# A helical minibinder against an archaeal UPF0113 protein

The starting design was a 64-residue minibinder that lay against its target, an archaeal UPF0113 domain-containing protein, through two helices and the loop between them.

Target: MTPSWFKSLKRWVENLNSEYEDEIMKFMKWCLDSEILIKKENLILLLTSRSSFLNRSVFSGIPLGEIGSRERFIPHPEISSVIGPFLKKAYSSEKGAVLFTYGRDLFIESVLGYSEMPRDEECLLICDAYGRDFGIGRYKRGERIIVNLLDRGLYLRKGY

Starting binder: MSEKAASIFASALAKLLIQSDDEEARRKLIRQIKRLFEYAKDEGLEIKVKNERVRKALEEVKRR

Predicted complex (target, then binder):
Amino acid sequence: MTPSWFKSLKRWVENLNSEYEDEIMKFMKWCLDSEILIKKENLILLLTSRSSFLNRSVFSGIPLGEIGSRERFIPHPEISSVIGPFLKKAYSSEKGAVLFTYGRDLFIESVLGYSEMPRDEECLLICDAYGRDFGIGRYKRGERIIVNLLDRGLYLRKGY
Amino acid sequence: MSEKAASIFASALAKLLIQSDDEEARRKLIRQIKRLFEYAKDEGLEIKVKNERVRKALEEVKRR
């Protein structure tokens, strides 16, 4: 049986308006069926690490997001690293990518190129010229912007 | 599944494998990558990946 939280994730994926939506969902379904995609309390994560603490298994991994009020899926920035392969890419100037990580929308004028021409309203992976992941944005052709939906600014600003 | 879609799927599996140190998760990912390569061979598709780390990870899985 499909958990309700997985249906919430599916609804979020559908809203990406991705040309590769079916592939994203097949990938996520496989992760679920393989017990790699799990829910721990309200956190949805891909189990990539396991350790012992006080004779109990401690699961950790890539947080995709959490289940909020009304069972809505709320993505965490790390989800872009997992679904990025399935998204068309917008390659931004260095300045545009940095401003995006401060929460700004990306002006089309800052985009150096696309991996594939996006459809209007399609969510894209925002990258610099070297393909580094800066987050996810929605292509708004008429408004000539890519709206910031999820940025990796907090992660980048923490100073690894 | 198209050649492009198969390549994208392979990339996603390999990226997750690179980030995993849990032996059970790694075993499942390796098996799925092998199944994807078998599917590609049966369908006459070529898995094409640009990222060097991802490509190396896929090649290592193929050798096993």
């Amino acid at each position: 049986m499909t958990p309700s939280w997985f249906k919430s994730l599916k609804r979020w994926v559908e809203n990406l308006n991705s040309e590769y939506e079916d592939e994203i969902m097949k990938f996520m379904k496989w992760c679920l069926d393989s017990e790699i995609l799990i829910k721990k309390e309200n956190l949805i994560l891909l189990l990539t690490s396991r350790s012992s603490f006080l004779n109990r298994s401690v699961f950790s991994g890539i947080p995709l997001g959490e289940i909020g009020s009304r069972e809505r899926f709320i993505p965490h920035p790390e989800i872009s690293s997992v679904i990025g392969p399935f998204l068309k890419k917008a390659y931004s100037s260095e300045k545009g990518a940095v401003l995006f990580t401060y929460g700004r929308d990306l002006f089309i004028e800052s985009v150096l190129g696309y991996s594939e021409m996006p459809r209007d309203e399609e969510c894209l992976l925002i990258c610099d010229a070297y393909g580094r992941d800066f987050g996810i944005g929605r292509y708004k052709r008429g408004e000539r912007i890519i709206v910031n939906l999820l940025d990796r600014g907090l992660y980048l600003r923490k100073g690894y | 599944m198209s050649e492009k879609a198969a390549s994208i799927f392979a990339s996603a599996l390999a990226k997750l494998l690179i980030q995993s140190d849990d032996e059970e998760a790694r075993r499942k990912l390796i098996r799925q990558i092998k199944r994807l390569f078998e599917y590609a061979k049966d369908e006459g598709l070529e898995i094409k990946v640009k990222n060097e780390r991802v490509r190396k990870a896929l090649e290592e899985v193929k050798r096993r």

The binder's first helix set I8, F9, A12, L13 and L16 against a hydrophobic surface including the target's F27, W30, L46, P85 and F86. Binder loop residues S20 to D22 ran along the target strand from L47 to R50, and the second helix covered target W30. All structures and binding changes here were computed by a prediction model, not measured in the lab.

## Trial 1: A25I/L29R

Both substitutions lay in the binder's second helix, where A25 grazed target I36 and L47, and L29 rested on target W30. Predicted affinity decreased sharply. No reliable pose emerged. Placing a charged arginine at a hydrophobic contact may have been costly, though crowding by isoleucine could also have contributed.

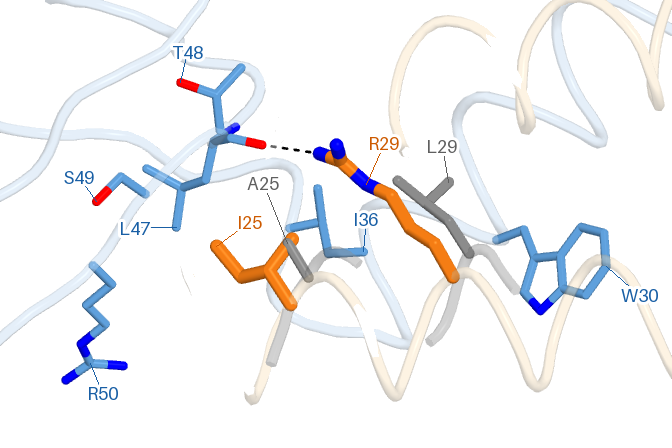
A25I/L29R near target W30, I36 and L47 to R50, with old side chains gray, new ones orange and target residues blue. These views use one predicted model apiece and draw its polar contacts as dashes; only those that persist from model to model count as bonds in the text.

## Trial 2: Q19Y/Q32E

Binder Q19 lay against target I62, while Q32 packed and hydrogen-bonded with target W30. Predicted affinity was essentially unchanged, so the starting sequence remained the working design. The tyrosine only brushed target T48. Glutamate, close to glutamine in shape, kept both interactions with W30, which may explain the tolerance.

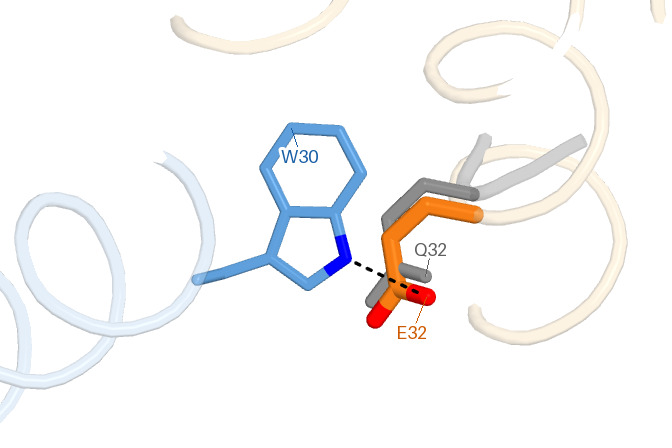
Q32E beside target W30.

## Trial 3: K28M/Q32D

Binder K28 touched target W30 and hydrogen-bonded to the backbone of target S34, with Q32 also on W30. The variant was predicted to bind much more weakly and could not be placed with confidence. Methionine cannot donate lysine's hydrogen bond, and aspartate favors helices poorly; either might have been responsible.

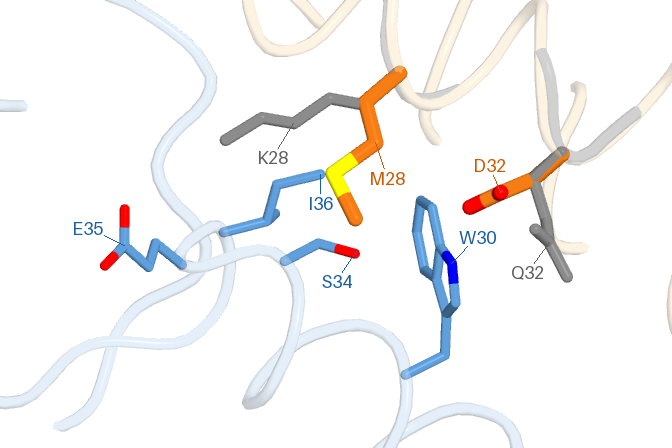
K28M/Q32D laid onto the earlier pose, near target W30, S34, E35 and I36.

## Trial 4: K28R

Arginine alone replaced the binder lysine that touched target W30 and S34, preserving its positive charge. Predicted affinity decreased greatly. R28 kept the bond to the S34 backbone and formed a salt bridge with target E35, but left W30. Elsewhere, binder D21 lost its hydrogen bond to target S49, and the first helix shed some packing. A small shift of the binder may have mattered, but the contacts did not clearly explain so large a drop.

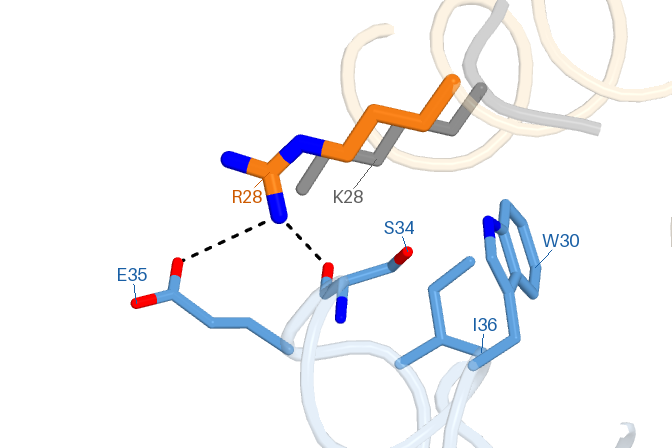
K28R with target W30, S34, E35 and I36.

## Trial 5: A5T/Q32A

Binder A5 sat against target E23, and Q32 held its side chain against target W30. Predicted affinity increased, and this variant became the working design.

T5 still met E23, while A32 hydrogen-bonded to W30 through its backbone. Binder F9 now reached W30 too, and L16 added target T48 and I62, although the salt bridge from binder K4 to target E116 and some first-helix packing disappeared. Trimming the glutamine may have let the helices settle around the tryptophan, but neither substitution was tested alone.

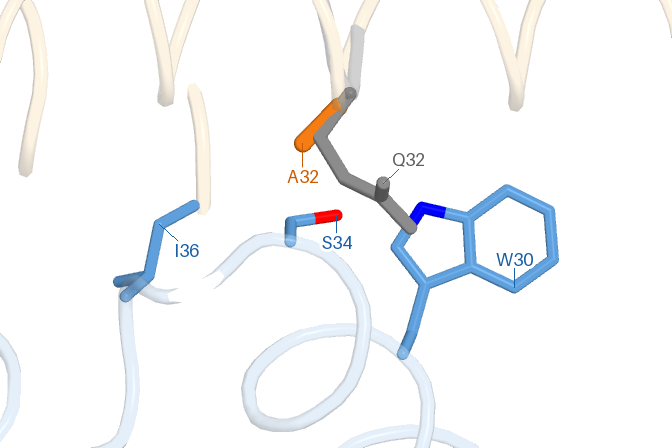
Q32A near target W30, S34 and I36, with the old binder laid onto the new pose.

## Trial 6: S20P/K28E

In the working design, binder S20 packed against target T48 and hydrogen-bonded to its backbone, and K28 formed a salt bridge with target E35. This pair was predicted to bind far more weakly, and its pose was uncertain. Glutamate would be expected to repel E35, while proline could have distorted the loop lying along the target strand.

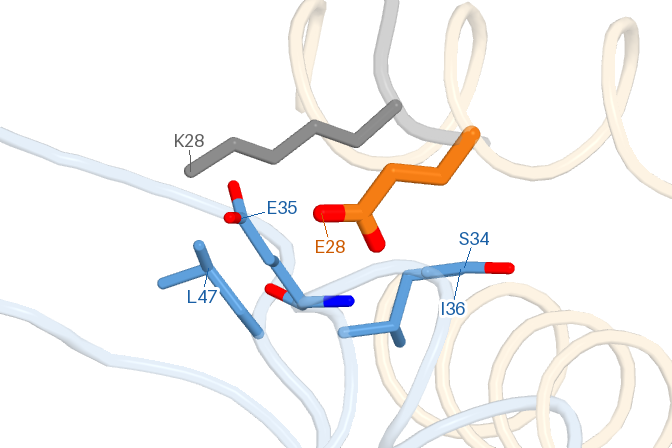
K28E laid onto the earlier pose, near target S34, E35, I36 and L47.

## Trial 7: F9W/L16Y

Two side chains on the binder's first helix were enlarged. F9 had nestled among target K26, F27, W30 and F86, and L16 against target L46, T48 and I62. A steep decrease in predicted affinity followed, with no trustworthy complex. One or both sites probably lacked room for a bigger, partly polar aromatic group.

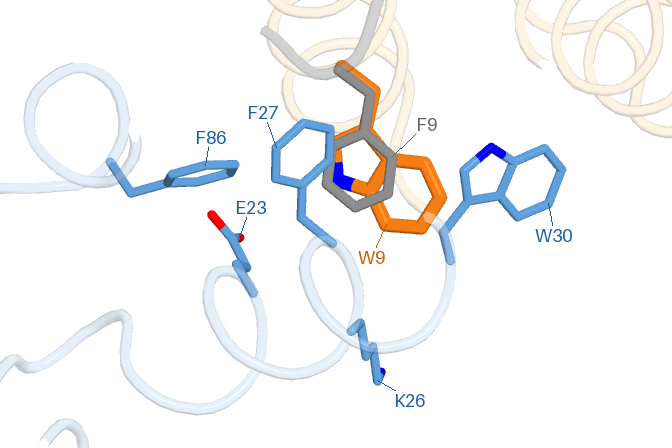
F9W among target E23, K26, F27, W30 and F86.

## Trial 8: Q19R

Binder Q19, at the end of the first helix, now rested against target T48. With arginine there, predicted affinity held steady, and the working design kept glutamine. R19 lay on target I62 and formed a salt bridge with target E78. Such pairs often add little at an interface's edge, where water competes for both charges.

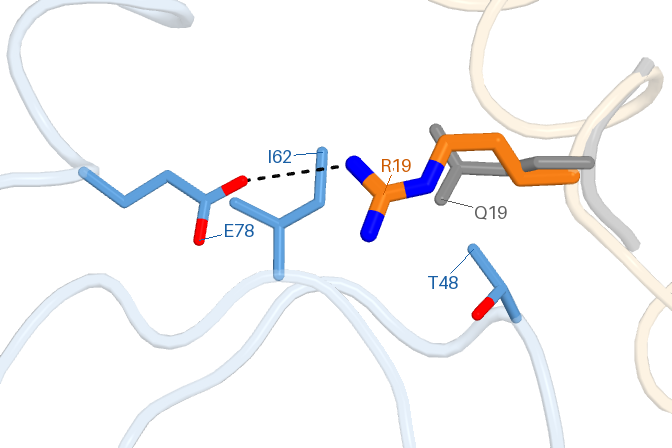
Q19R with target T48, I62 and E78.

## Trial 9: M1V/D21Y

Binder M1 only skimmed target K26 and W30, whereas D21 hydrogen-bonded to target S49. The variant was predicted to bind much more weakly. V1 remained marginal beside K26, and Y21 lost the S49 bond, making only slight contact with target T48. Losing a compact polar anchor in the loop seemed the likelier cause, though the substitutions were not separated.

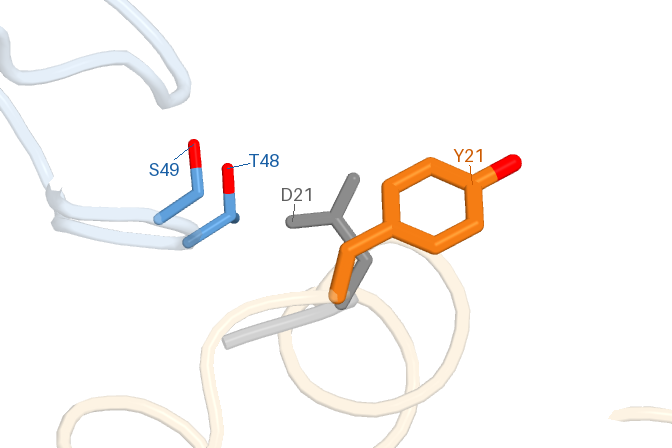
D21Y beside target T48 and S49.

## Trial 10: K28R

Arginine was tried again at binder position 28, now with T5 and A32 present and the lysine paired with target E35. Predicted affinity increased, and R28 joined the working design.

The arginine hydrogen-bonded to the E35 backbone and packed against both E35 and target L47. Its longer side chain apparently combined a polar tip with useful nonpolar contact. Since the same substitution had fared badly in trial 4, its value seemed to depend on the seating produced by A5T/Q32A.

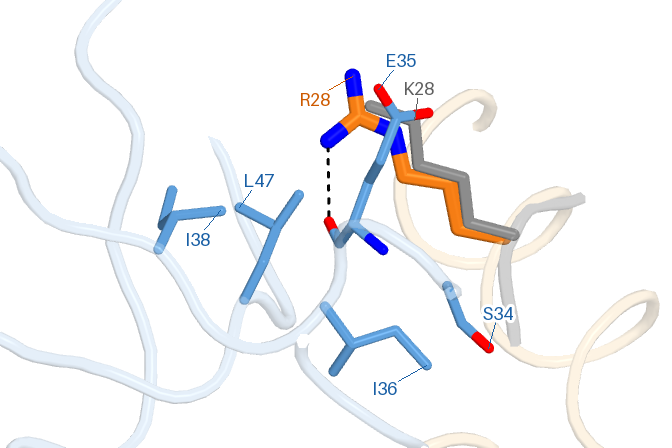
K28R with target S34, E35, I36, I38 and L47.

## Trial 11: Q19R

Binder Q19, by now only faintly touching target T48 and I62, was again changed to arginine. Predicted affinity showed no clear change, and the substitution was not kept. The packing on I62 and salt bridge to target E78 reappeared, again suggesting that this position contributed little.

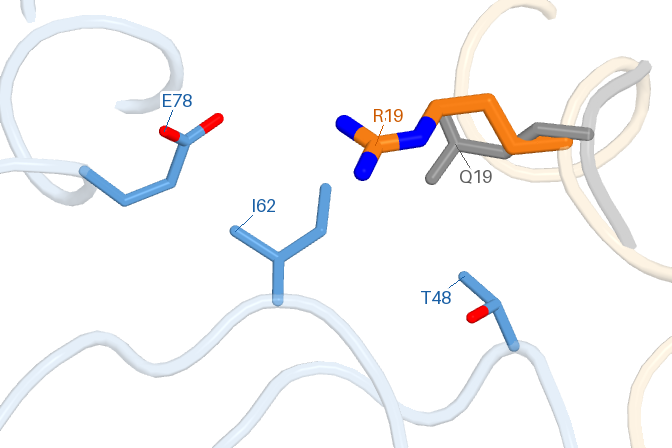
Q19R near target T48, I62 and E78.

## Trial 12: M1F/A25H

In the working design, binder M1 lay on target W30, and A25 fitted against target L47 and T48. Predicted affinity decreased markedly. F1 moved to target K26, H25 touched only L47, and binder D21 lost its backbone hydrogen bond with T48. A bulky, polar histidine may have suited this snug spot poorly, but the lost W30 contact could also have counted.

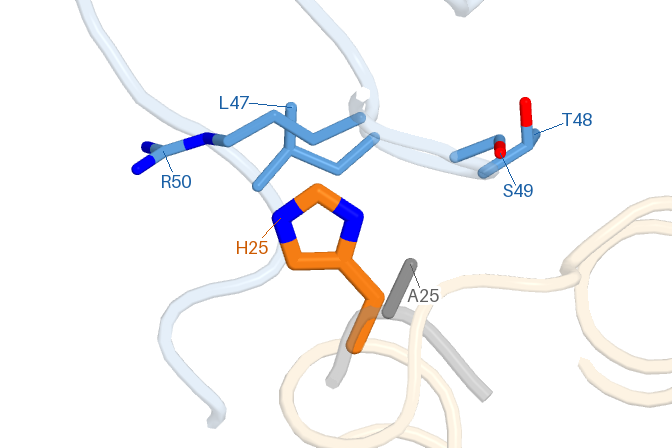
A25H against target L47, T48, S49 and R50.

## Trial 13: F9M/S20A

Binder F9 contacted target K26, F27, W30 and F86, while S20 hydrogen-bonded to the backbone of target T48. The variant was predicted to bind about as tightly as the working design, which stayed in place. M9 retained all those partners except K26. A20 still packed against T48 without the serine's bond, and a new backbone bond from binder D22 to T48 may have compensated.

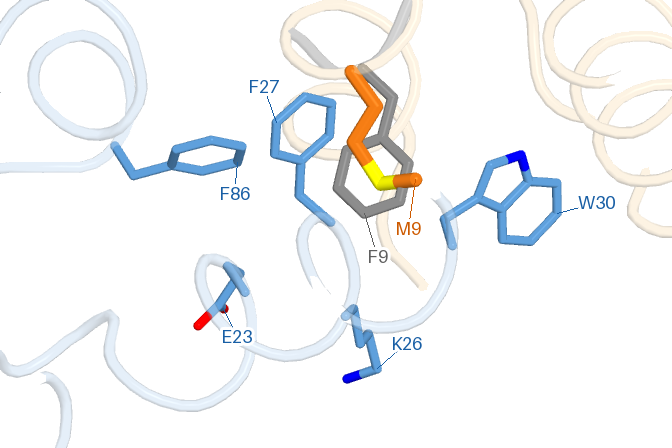
F9M among target E23, K26, F27, W30 and F86.

## Trial 14: F9M/Q19R

This trial combined methionine at binder F9, in the target's aromatic cluster, with arginine at Q19, on the fringe of target T48 and I62. Predicted affinity stayed level, and neither was adopted. M9 again met target F27, W30 and F86, while R19 reached I62 and E78. As Q19R alone had been neutral, methionine appeared to be an adequate stand-in for phenylalanine.

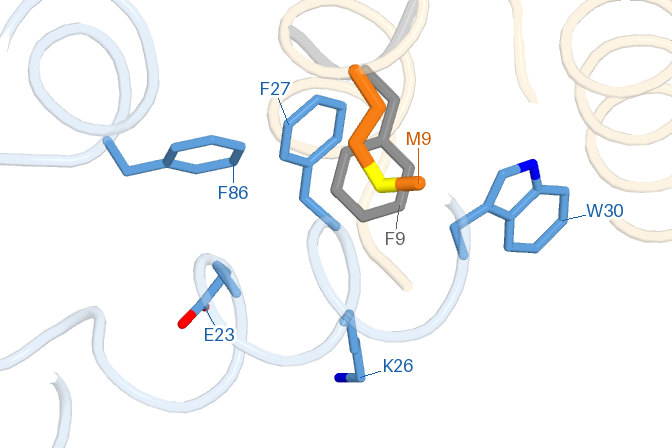
F9M with target E23, K26, F27, W30 and F86.

## Trial 15: L36V

L36, on the binder's second helix, packed against target W30. Shortening it to valine brought a large decrease in predicted affinity. V36 still touched W30, so the contacts alone did not account for this. Valine's shorter reach and lower helix propensity may have loosened the packing around the ring.

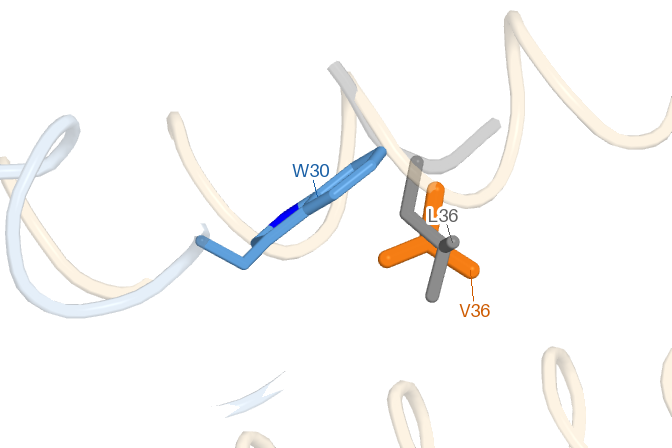
L36V beside target W30.

## Trial 16: A25V

Valine added bulk where binder A25 met target L47 and T48. Predicted affinity barely moved, and alanine was retained. V25 extended its contacts to target S49 and F59, but the backbone bond between binder D21 and T48 was lost. Gain and loss may have offset each other. The result also suggested that losing this bond was not enough to explain trial 12.

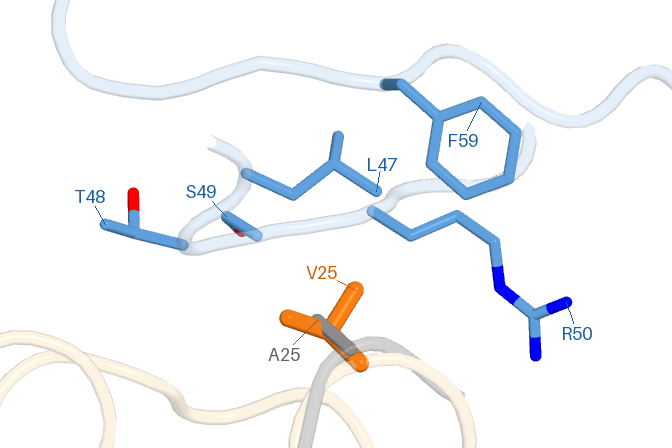
A25V with target L47, T48, S49, R50 and F59.

## Trial 17: F9V

Valine replaced the binder phenylalanine lying among target K26, F27, W30 and F86. The variant was predicted to bind far more weakly. V9 reached only K26 and F27, and binder I8 came away from target P85. Unlike methionine, valine was apparently too short to span the cluster to W30 and F86.

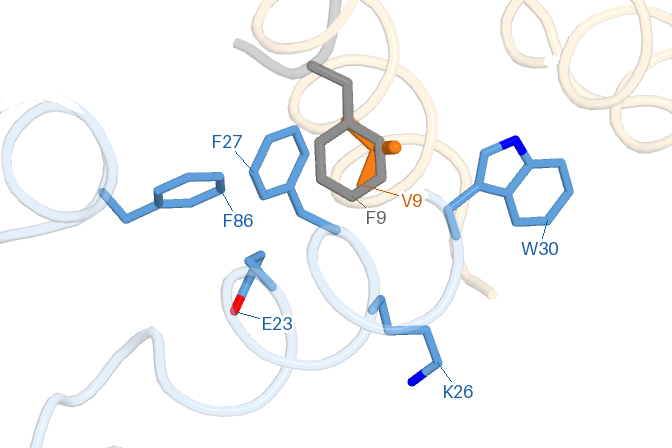
F9V near target E23, K26, F27, W30 and F86.

## The resulting design

The best design was that of trial 10, carrying A5T/K28R/Q32A. It had a confidently modelled interface and was predicted to bind more tightly than the start.

Final binder: MSEKTASIFASALAKLLIQSDDEEARRRLIRAIKRLFEYAKDEGLEIKVKNERVRKALEEVKRR

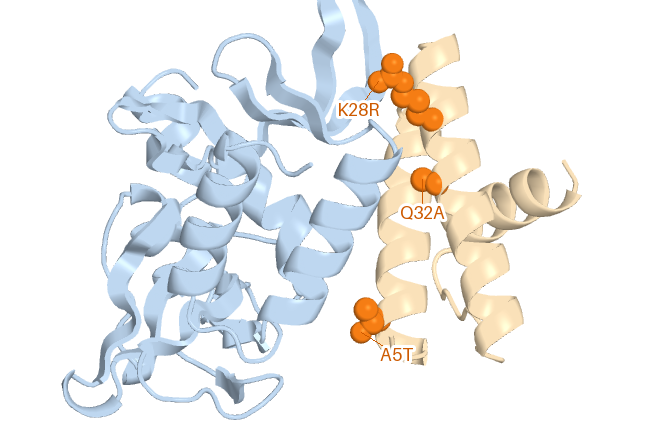
The final complex, with the target pale blue, the binder pale orange and side chains that differ from the start as orange spheres.

## What this target wants from a binder

The predictions favored hydrophobic side chains of well-matched size around target F27, W30 and F86. Binder position 9 needed a long nonpolar residue, phenylalanine or methionine, and position 36 preferred leucine to valine. Binder I8, A12, L13 and L16 completed this surface. Alanine at 32, introduced with threonine at 5, was favored, and in that setting so was arginine at 28, reaching target E35 and L47.

Along the target strand, the best models kept binder D21 bonded to T48 and S49, D22 paired with R50, and alanine or valine at 25. Position 19 was permissive, and its extra salt bridge brought no predicted gain.

The models argued against valine at binder positions 9 or 36. With less certainty, because they came in pairs, they also disfavored larger aromatics at 9 and 16, proline or tyrosine in the loop, histidine at 25, loss of positive charge at 28 and arginine at 29.